The target is a SprT-like domain-containing protein from Nitrospirales, possibly a single domain of it. The site, bound in the models by a nanobody, spans a helix, a strand and arginine-rich loops.

Target sequence: MPFGYYHQLNAKAKRIYRASDKVSDFQLPNVSVVRPVLRKIFEALQAESHLRTQKWTQRLLNRLTSQLHIRPIRFELLDIRPSNPRMELYGLYYPMEGRRIPRIQVWMRTAKRHQVVAFRTFLRTLLHELCHHLDYDCLGLKDSFHTKGFYGREASLASQVLSLVDTASWGTGHSSKMGKRKRKI

Starting nanobody: QVQLQESGGGLVQAGGSLRLSCAASGRLSDTNIMGWFRQAPGKEREFVAAVFWSVGTTYYADSVKGRFTISRDNAKNTVFLQMNSLKPEDTAVYYCAGLDLPIDLDSPDDVKYWGKGTQVTVSS

Folding the sequences together gives this model.
């Protein structure tokens, strides 16, 4: 069953929506190659380094788009999340438009306290925006809607990427022995 | 460090064809996009065509769509521009361009590496 807004879509958009809904997961060919880059991003966020976070996140996207054989995405790390009383903006995706290449924007700091975002939140935001790019470059869709299929692919990607993450070990040297309490980033 | 060398320019009659080549030397690891720009006398350098190096997707200026074809040979580090149905207004110096991750494909200011250029002259 589609989300309610489906019924407000024109016929062309409904076809795009249904095509998106048919694909409920997404398998990366070789996710393990990004593990060292994920650690670099974690370390960059822990150091509150805008420059290193920008660098290593771009490297992550380059490795993902390369193994998928799709167009590269320009990553733009911004500072403080925009907000209003109802919402806080975590990230954005811009598809190829005219001659402007695809871009992902993610903000490094929370709107209220200006604190560097947690590492796992940063990754989930990034992977959400990447799913929009996959709609265009892997699924061949003309637009990218938030469908049940979209969220299934997002969850599939998050499961694969986050399975490589060991912040307890990365934050305290070789490994953390503090049981079930994982360090947040 | 990437160096770009164009070849294939020359004089051709209107309606004719030319094929430009651009050989890249050095590592292309920081060049995600290759392209062609041109500069007519008294005019600013303008976008002609671009190709995403790895995936092969192409983009063209409106003035050359359907007449020009950009292609690449990844093994030879070479990009090509096949120019058909040439017009006098195509007369320009043609520059090979290497781009990393530009904001826009068609902005000369975003080009990371320029070739030396090759003259194309289309007589009427």

Numbering is sequential along each chain rather than by an antibody scheme, and all changes are in the nanobody. Every structure and ranking here is computed, with no binding measured.

Initially, CDR1 and CDR2 meet the target's His69–Pro72 loop, while CDR3 reaches across target Gln58, Arg74 and the Met96–Ile101 loop. Each mutant is made from, and compared with, the best design so far.

## Mutant 1

Ile103→Glu/Asp104→Glu alters CDR3, where Ile103 packs against target Arg74 and Asp104 forms a salt bridge with target Arg100. The mutant ranks higher and is carried forward.

Glu103 retains a backbone hydrogen bond to target Ile101, Glu104 rests against target Arg100, and nanobody Pro102 loses its packing. These contacts do not explain the gain, although added negative charge may suit the surrounding arginines.

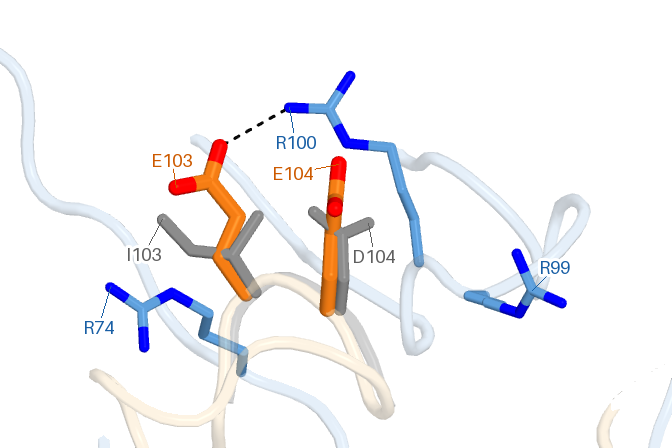
Ile103→Glu/Asp104→Glu beside target Arg74, Arg99 and Arg100, with old side chains gray, new ones orange and target residues blue. Only one of the repeated predictions is pictured each time, with dashes for its possible hydrogen bonds; a bond that most other predictions lack is treated as absent in the text.

## Mutant 2

In Asn32→Ser/Leu101→Pro/Asp106→Asn, the original residues touch target Pro72 (Asn32, CDR1), pack around and hydrogen-bond to target Arg74 (Leu101, CDR3), and pair with target Arg99 (Asp106, CDR3). The combination ranks far lower.

No reliable pose emerges. Proline lacks an amide hydrogen and restricts the backbone, so it may disrupt the bond to target Arg74, though the other changes could contribute.

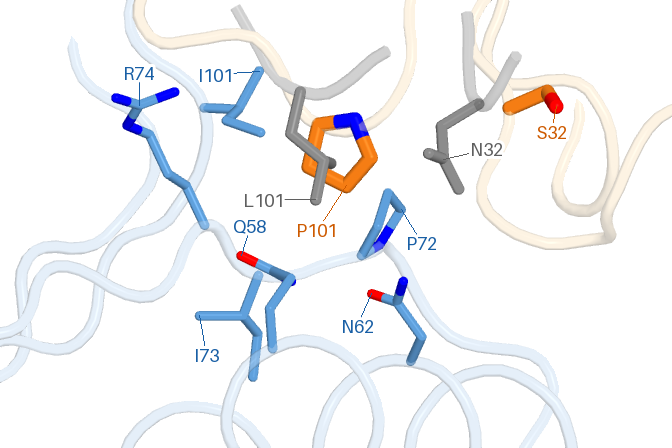
Leu101→Pro/Asn32→Ser near target Gln58, Pro72 and Arg74.

## Mutant 3

Val55→Pro replaces a CDR2 residue lying against target His69 and Ile70. This mutant ranks higher, becoming the best design so far.

Pro55 packs on target Ile70 and Arg71. Its ring preserves a small nonpolar surface and may steady the CDR2 turn.

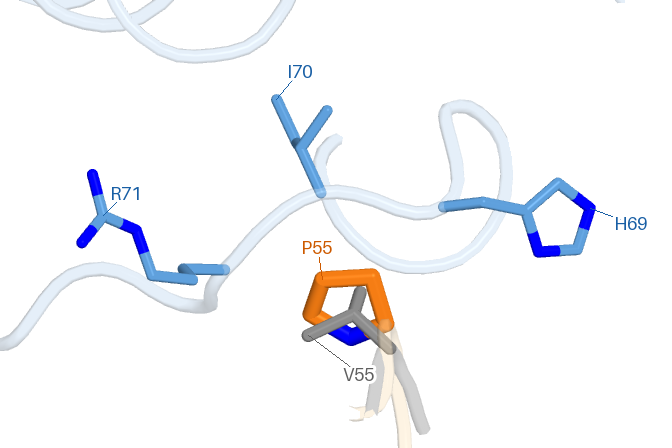
Val55→Pro with target His69, Ile70 and Arg71.

## Mutant 4

Phe52→His/Leu101→Phe/Pro102→Tyr involves CDR2's Phe52, which covers target Arg71 and Pro72, Leu101, which lies against target Gln58, Pro72, Arg74 and Ile101, and the lightly engaged Pro102. The result ranks far lower.

The complex cannot be modelled with confidence. A more polar ring at 52 could weaken packing, and two adjacent aromatics could crowd CDR3.

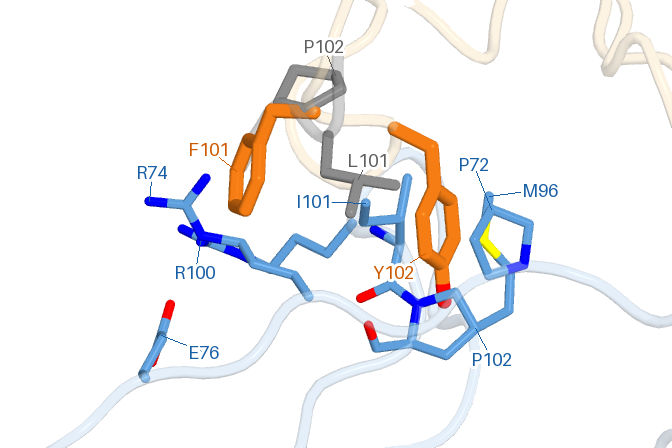
Leu101→Phe/Pro102→Tyr, laid onto the earlier design's pose, near target Pro72, Arg74 and Ile101.

## Mutant 5

Asn32→Phe/Glu104→Asp/Asp106→Gly changes residues that contact target Pro72, Arg100 (through a salt bridge) and Arg99, respectively. It ranks higher, and all three changes are kept.

Phe32 makes no consistent contact, while Asp104 and Gly106 only graze target Arg99. Elsewhere, nanobody Asp30 gains a hydrogen bond to target Ser66 and Thr31 meets target Asn62, although Tyr60 loses its bond to target Arg99 and Leu101 loses some packing. The benefit may be indirect, with CDR1 settling against the helix.

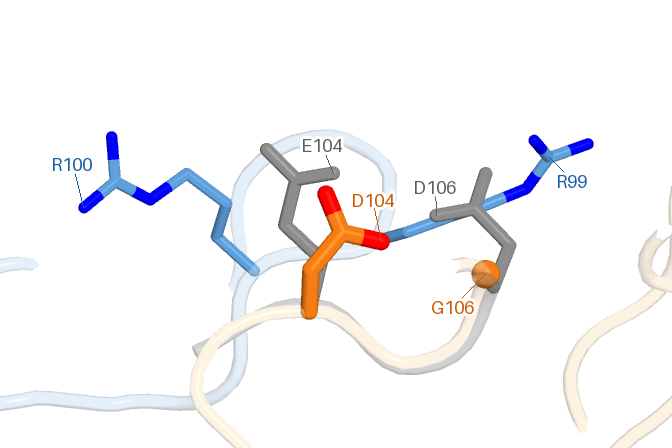
Glu104→Asp/Asp106→Gly beside target Arg99 and Arg100.

## Mutant 6

Tyr59→Gly/Leu105→Pro replaces two residues touching target Met96. Tyr59 (CDR2) also hydrogen-bonds to target Arg71, while Leu105 (CDR3) packs on target Arg99 and Ile101 and bonds to the Arg99 backbone. The pair ranks far lower.

The pose shifts: Gly59 has no stable contact, Pro105 retains only target Ile101, and framework Phe47 leaves target Arg99. Losing both packing and hydrogen bonds probably loosens this side of the interface.

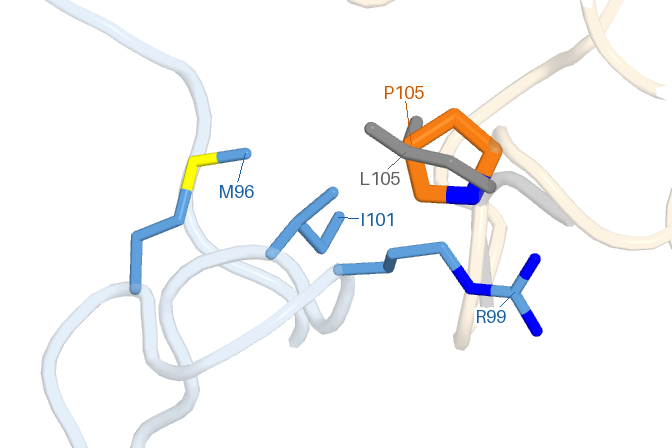
Leu105→Pro with target Met96, Arg99 and Ile101.

## Mutant 7

Tyr59→Trp/Leu105→Lys alters the same two residues beside target Met96. This version ranks far lower.

The nanobody docks differently, with Trp59 on target Pro82, Leu89 and Trp107, and Lys105 on target Tyr151. Tryptophan lacks tyrosine's hydroxyl and lysine brings positive charge toward arginines, so either could disfavor the original site.

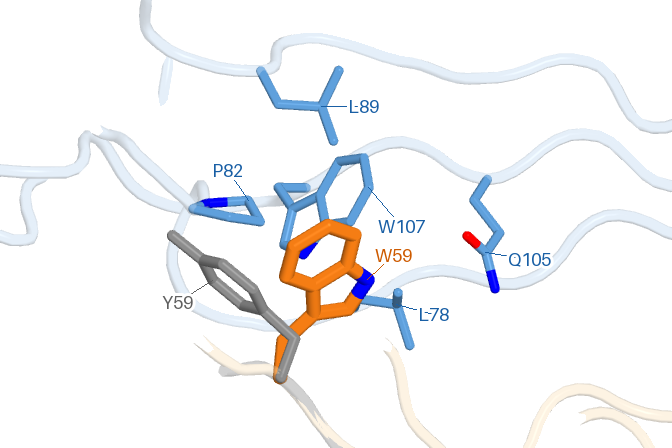
Tyr59→Trp, with the old binder laid onto the new pose, near target Pro82, Leu89 and Trp107.

## Mutant 8

Asp30→Ser/Leu101→Phe/Glu103→Asp affects Asp30's hydrogen bond to target Ser66, Leu101's packing on target Gln58 and Pro72, and Glu103's salt bridge, now with target Arg100. The design ranks lower.

Ser30 only brushes target Ser66, and Asp103 pairs with target Arg74 instead, still near the like-charged target Glu76. Phe101 keeps the backbone bond and adds packing on target Asn62, Ile73 and Arg74. That broader contact may fail to offset the lost polar interactions, or may itself crowd the site.

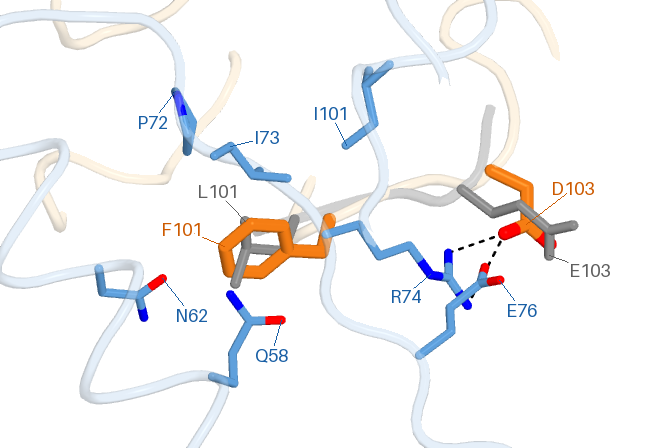
Leu101→Phe/Glu103→Asp among target Gln58, Asn62, Pro72, Arg74 and Glu76.

## Mutant 9

Leu101→Met/Asp104→Asn exchanges the leucine on target Gln58 and Pro72 and an aspartate at the edge of target Arg99. The ranking is essentially unchanged, and neither change is kept.

Met101 preserves leucine's contacts and also packs on target Arg74, while Asn104 leans on target Arg99. A flexible nonpolar side chain seems acceptable at 101, and charge at 104 appears dispensable.

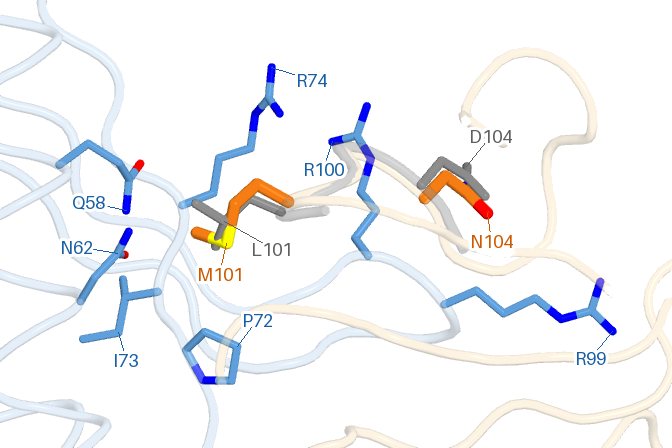
Leu101→Met/Asp104→Asn near target Gln58, Pro72, Arg74 and Arg99.

## Mutant 10

In Ser54→His/Pro102→Trp/Leu105→Trp, the outgoing CDR2 serine skims target His69–Pro72, and both CDR3 residues pack on target Ile101. The mutant ranks far lower.

Its placement is uncertain. All three side chains grow, plausibly beyond the available room.

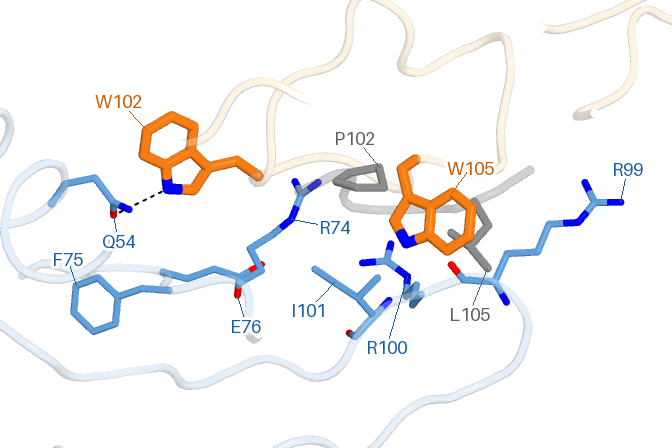
Leu105→Trp/Pro102→Trp near target Arg74, Arg99, Arg100 and Ile101.

## Mutant 11

Phe52→Gly/Tyr59→Phe changes the two aromatics contacting target Arg71, with Phe52 also against target Pro72 and Ile101. Together they rank far lower.

In a different pose, Gly52 makes no lasting contact and Phe59 lies on target His50 and Gln54. Removing a ring and a hydroxyl probably undermines the hold on target Arg71, but their separate effects are unknown.

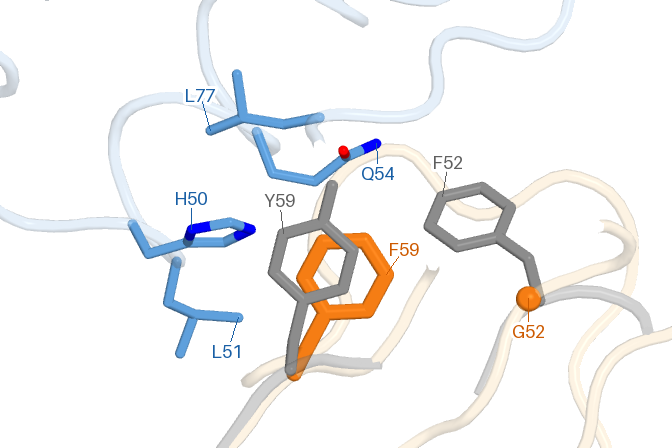
Tyr59→Phe/Phe52→Gly, with the old binder laid onto the new pose, near target His50 and Gln54.

## Mutant 12

Ser54→Glu/Glu103→Ser/Gly106→Asp replaces two peripheral residues and the glutamate paired with target Arg100. This combination ranks far lower.

The contacts rearrange: Glu54 reaches target Arg74 and Arg100, Asp106 pairs with target Lys55, Ser103 grazes target Asn62, and nanobody Thr57 leaves target Arg71. Earlier well-ranked designs contain Asp106, so moving the negative charge from 103 to 54 is the likelier cause.

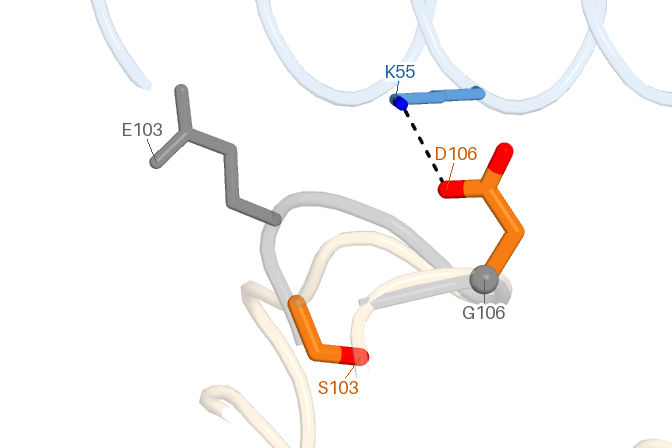
Glu103→Ser/Gly106→Asp, with the old binder laid onto the new pose, beside target Lys55.

## Mutant 13

Pro55→Asp/Leu101→Glu substitutes acids for the residues packed on target Ile70 and Arg71, and on target Gln58 and Pro72. The outcome is a far lower rank.

No dependable pose is found. Despite the nearby arginines, burying carboxylates at these nonpolar contacts is probably costly.

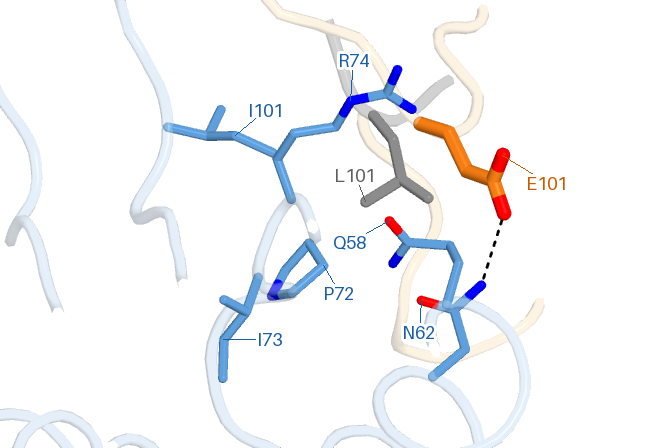
Leu101→Glu near target Gln58, Pro72 and Arg74.

## Mutant 14

Asp30→Tyr/Phe52→Glu/Ser54→Val alters the partner of target Ser66 and two residues facing target Arg71 and Pro72. It ranks far lower.

The model gives no trustworthy arrangement. Loss of the Phe52 ring is a plausible cause, consistent with mutants 4 and 11, though it is never tested alone.

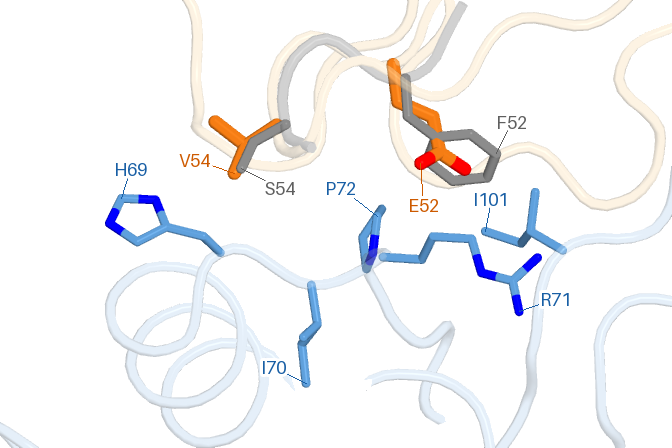
Phe52→Glu/Ser54→Val beside target His69–Pro72 and Ile101.

## Mutant 15

Leu101→Ile/Pro102→Ser/Asp104→Leu changes CDR3 residues that touch target Gln58 and Pro72, target Ile101 and, faintly, target Arg99. The mutant ranks far lower.

Again the pose is unresolved. Branching close to the backbone at 101, or losing proline's rigidity at 102, may distort the loop.

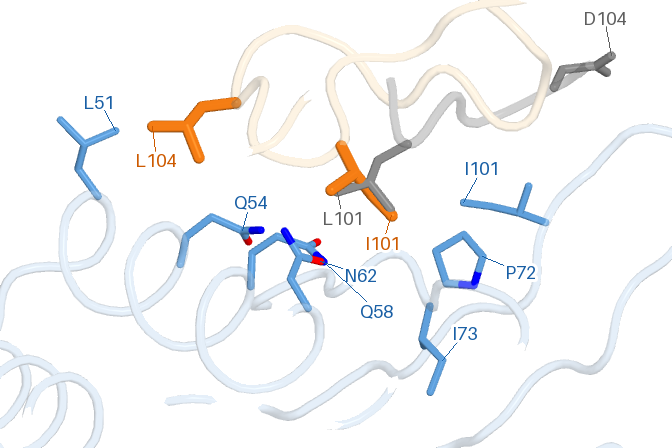
Leu101→Ile/Asp104→Leu near target Gln58, Pro72 and Ile101.

## Final design and interface preferences

Mutant 5 is the best overall, ranking far higher than the start with a confidently predicted interface. It carries Asn32→Phe/Val55→Pro/Ile103→Glu/Asp106→Gly, with position 104 back to aspartate.

Final nanobody: QVQLQESGGGLVQAGGSLRLSCAASGRLSDTFIMGWFRQAPGKEREFVAAVFWSPGTTYYADSVKGRFTISRDNAKNTVFLQMNSLKPEDTAVYYCAGLDLPEDLGSPDDVKYWGKGTQVTVSS

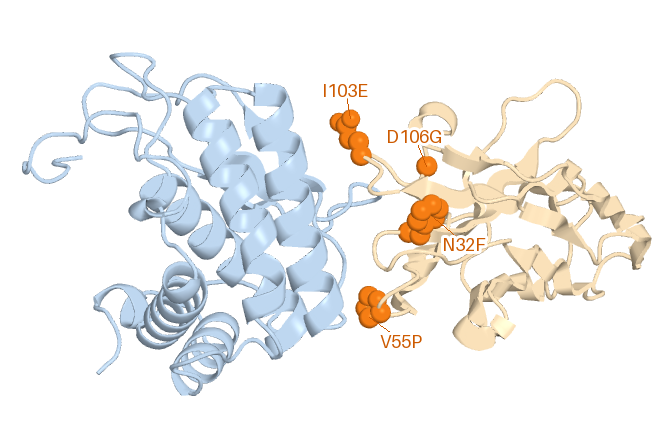
The final complex, with the target pale blue, the nanobody pale orange and side chains that differ from the start as orange spheres.

The predictions favor a nanobody that grips the target's Ile70–Pro72 segment with Phe52, a compact Pro55 and the hydrogen-bonding Tyr59. In CDR3, they favor leucine or methionine at 101 against target Gln58 and Pro72, proline at 102, and leucine at 105 against target Met96 and Ile101, preserving the backbone bonds to target Arg74 and Arg99. Acidic side chains appear useful at 103, near target Arg100, and at 30, near target Ser66, whereas 104 and 106 need no charge.

Only Val55→Pro is tested alone, so the other preferences are inferred from combinations. These argue against charge at nonpolar contacts, bulky rings at 102 and 105, proline at 101 or 105, and removal of the CDR2 aromatics.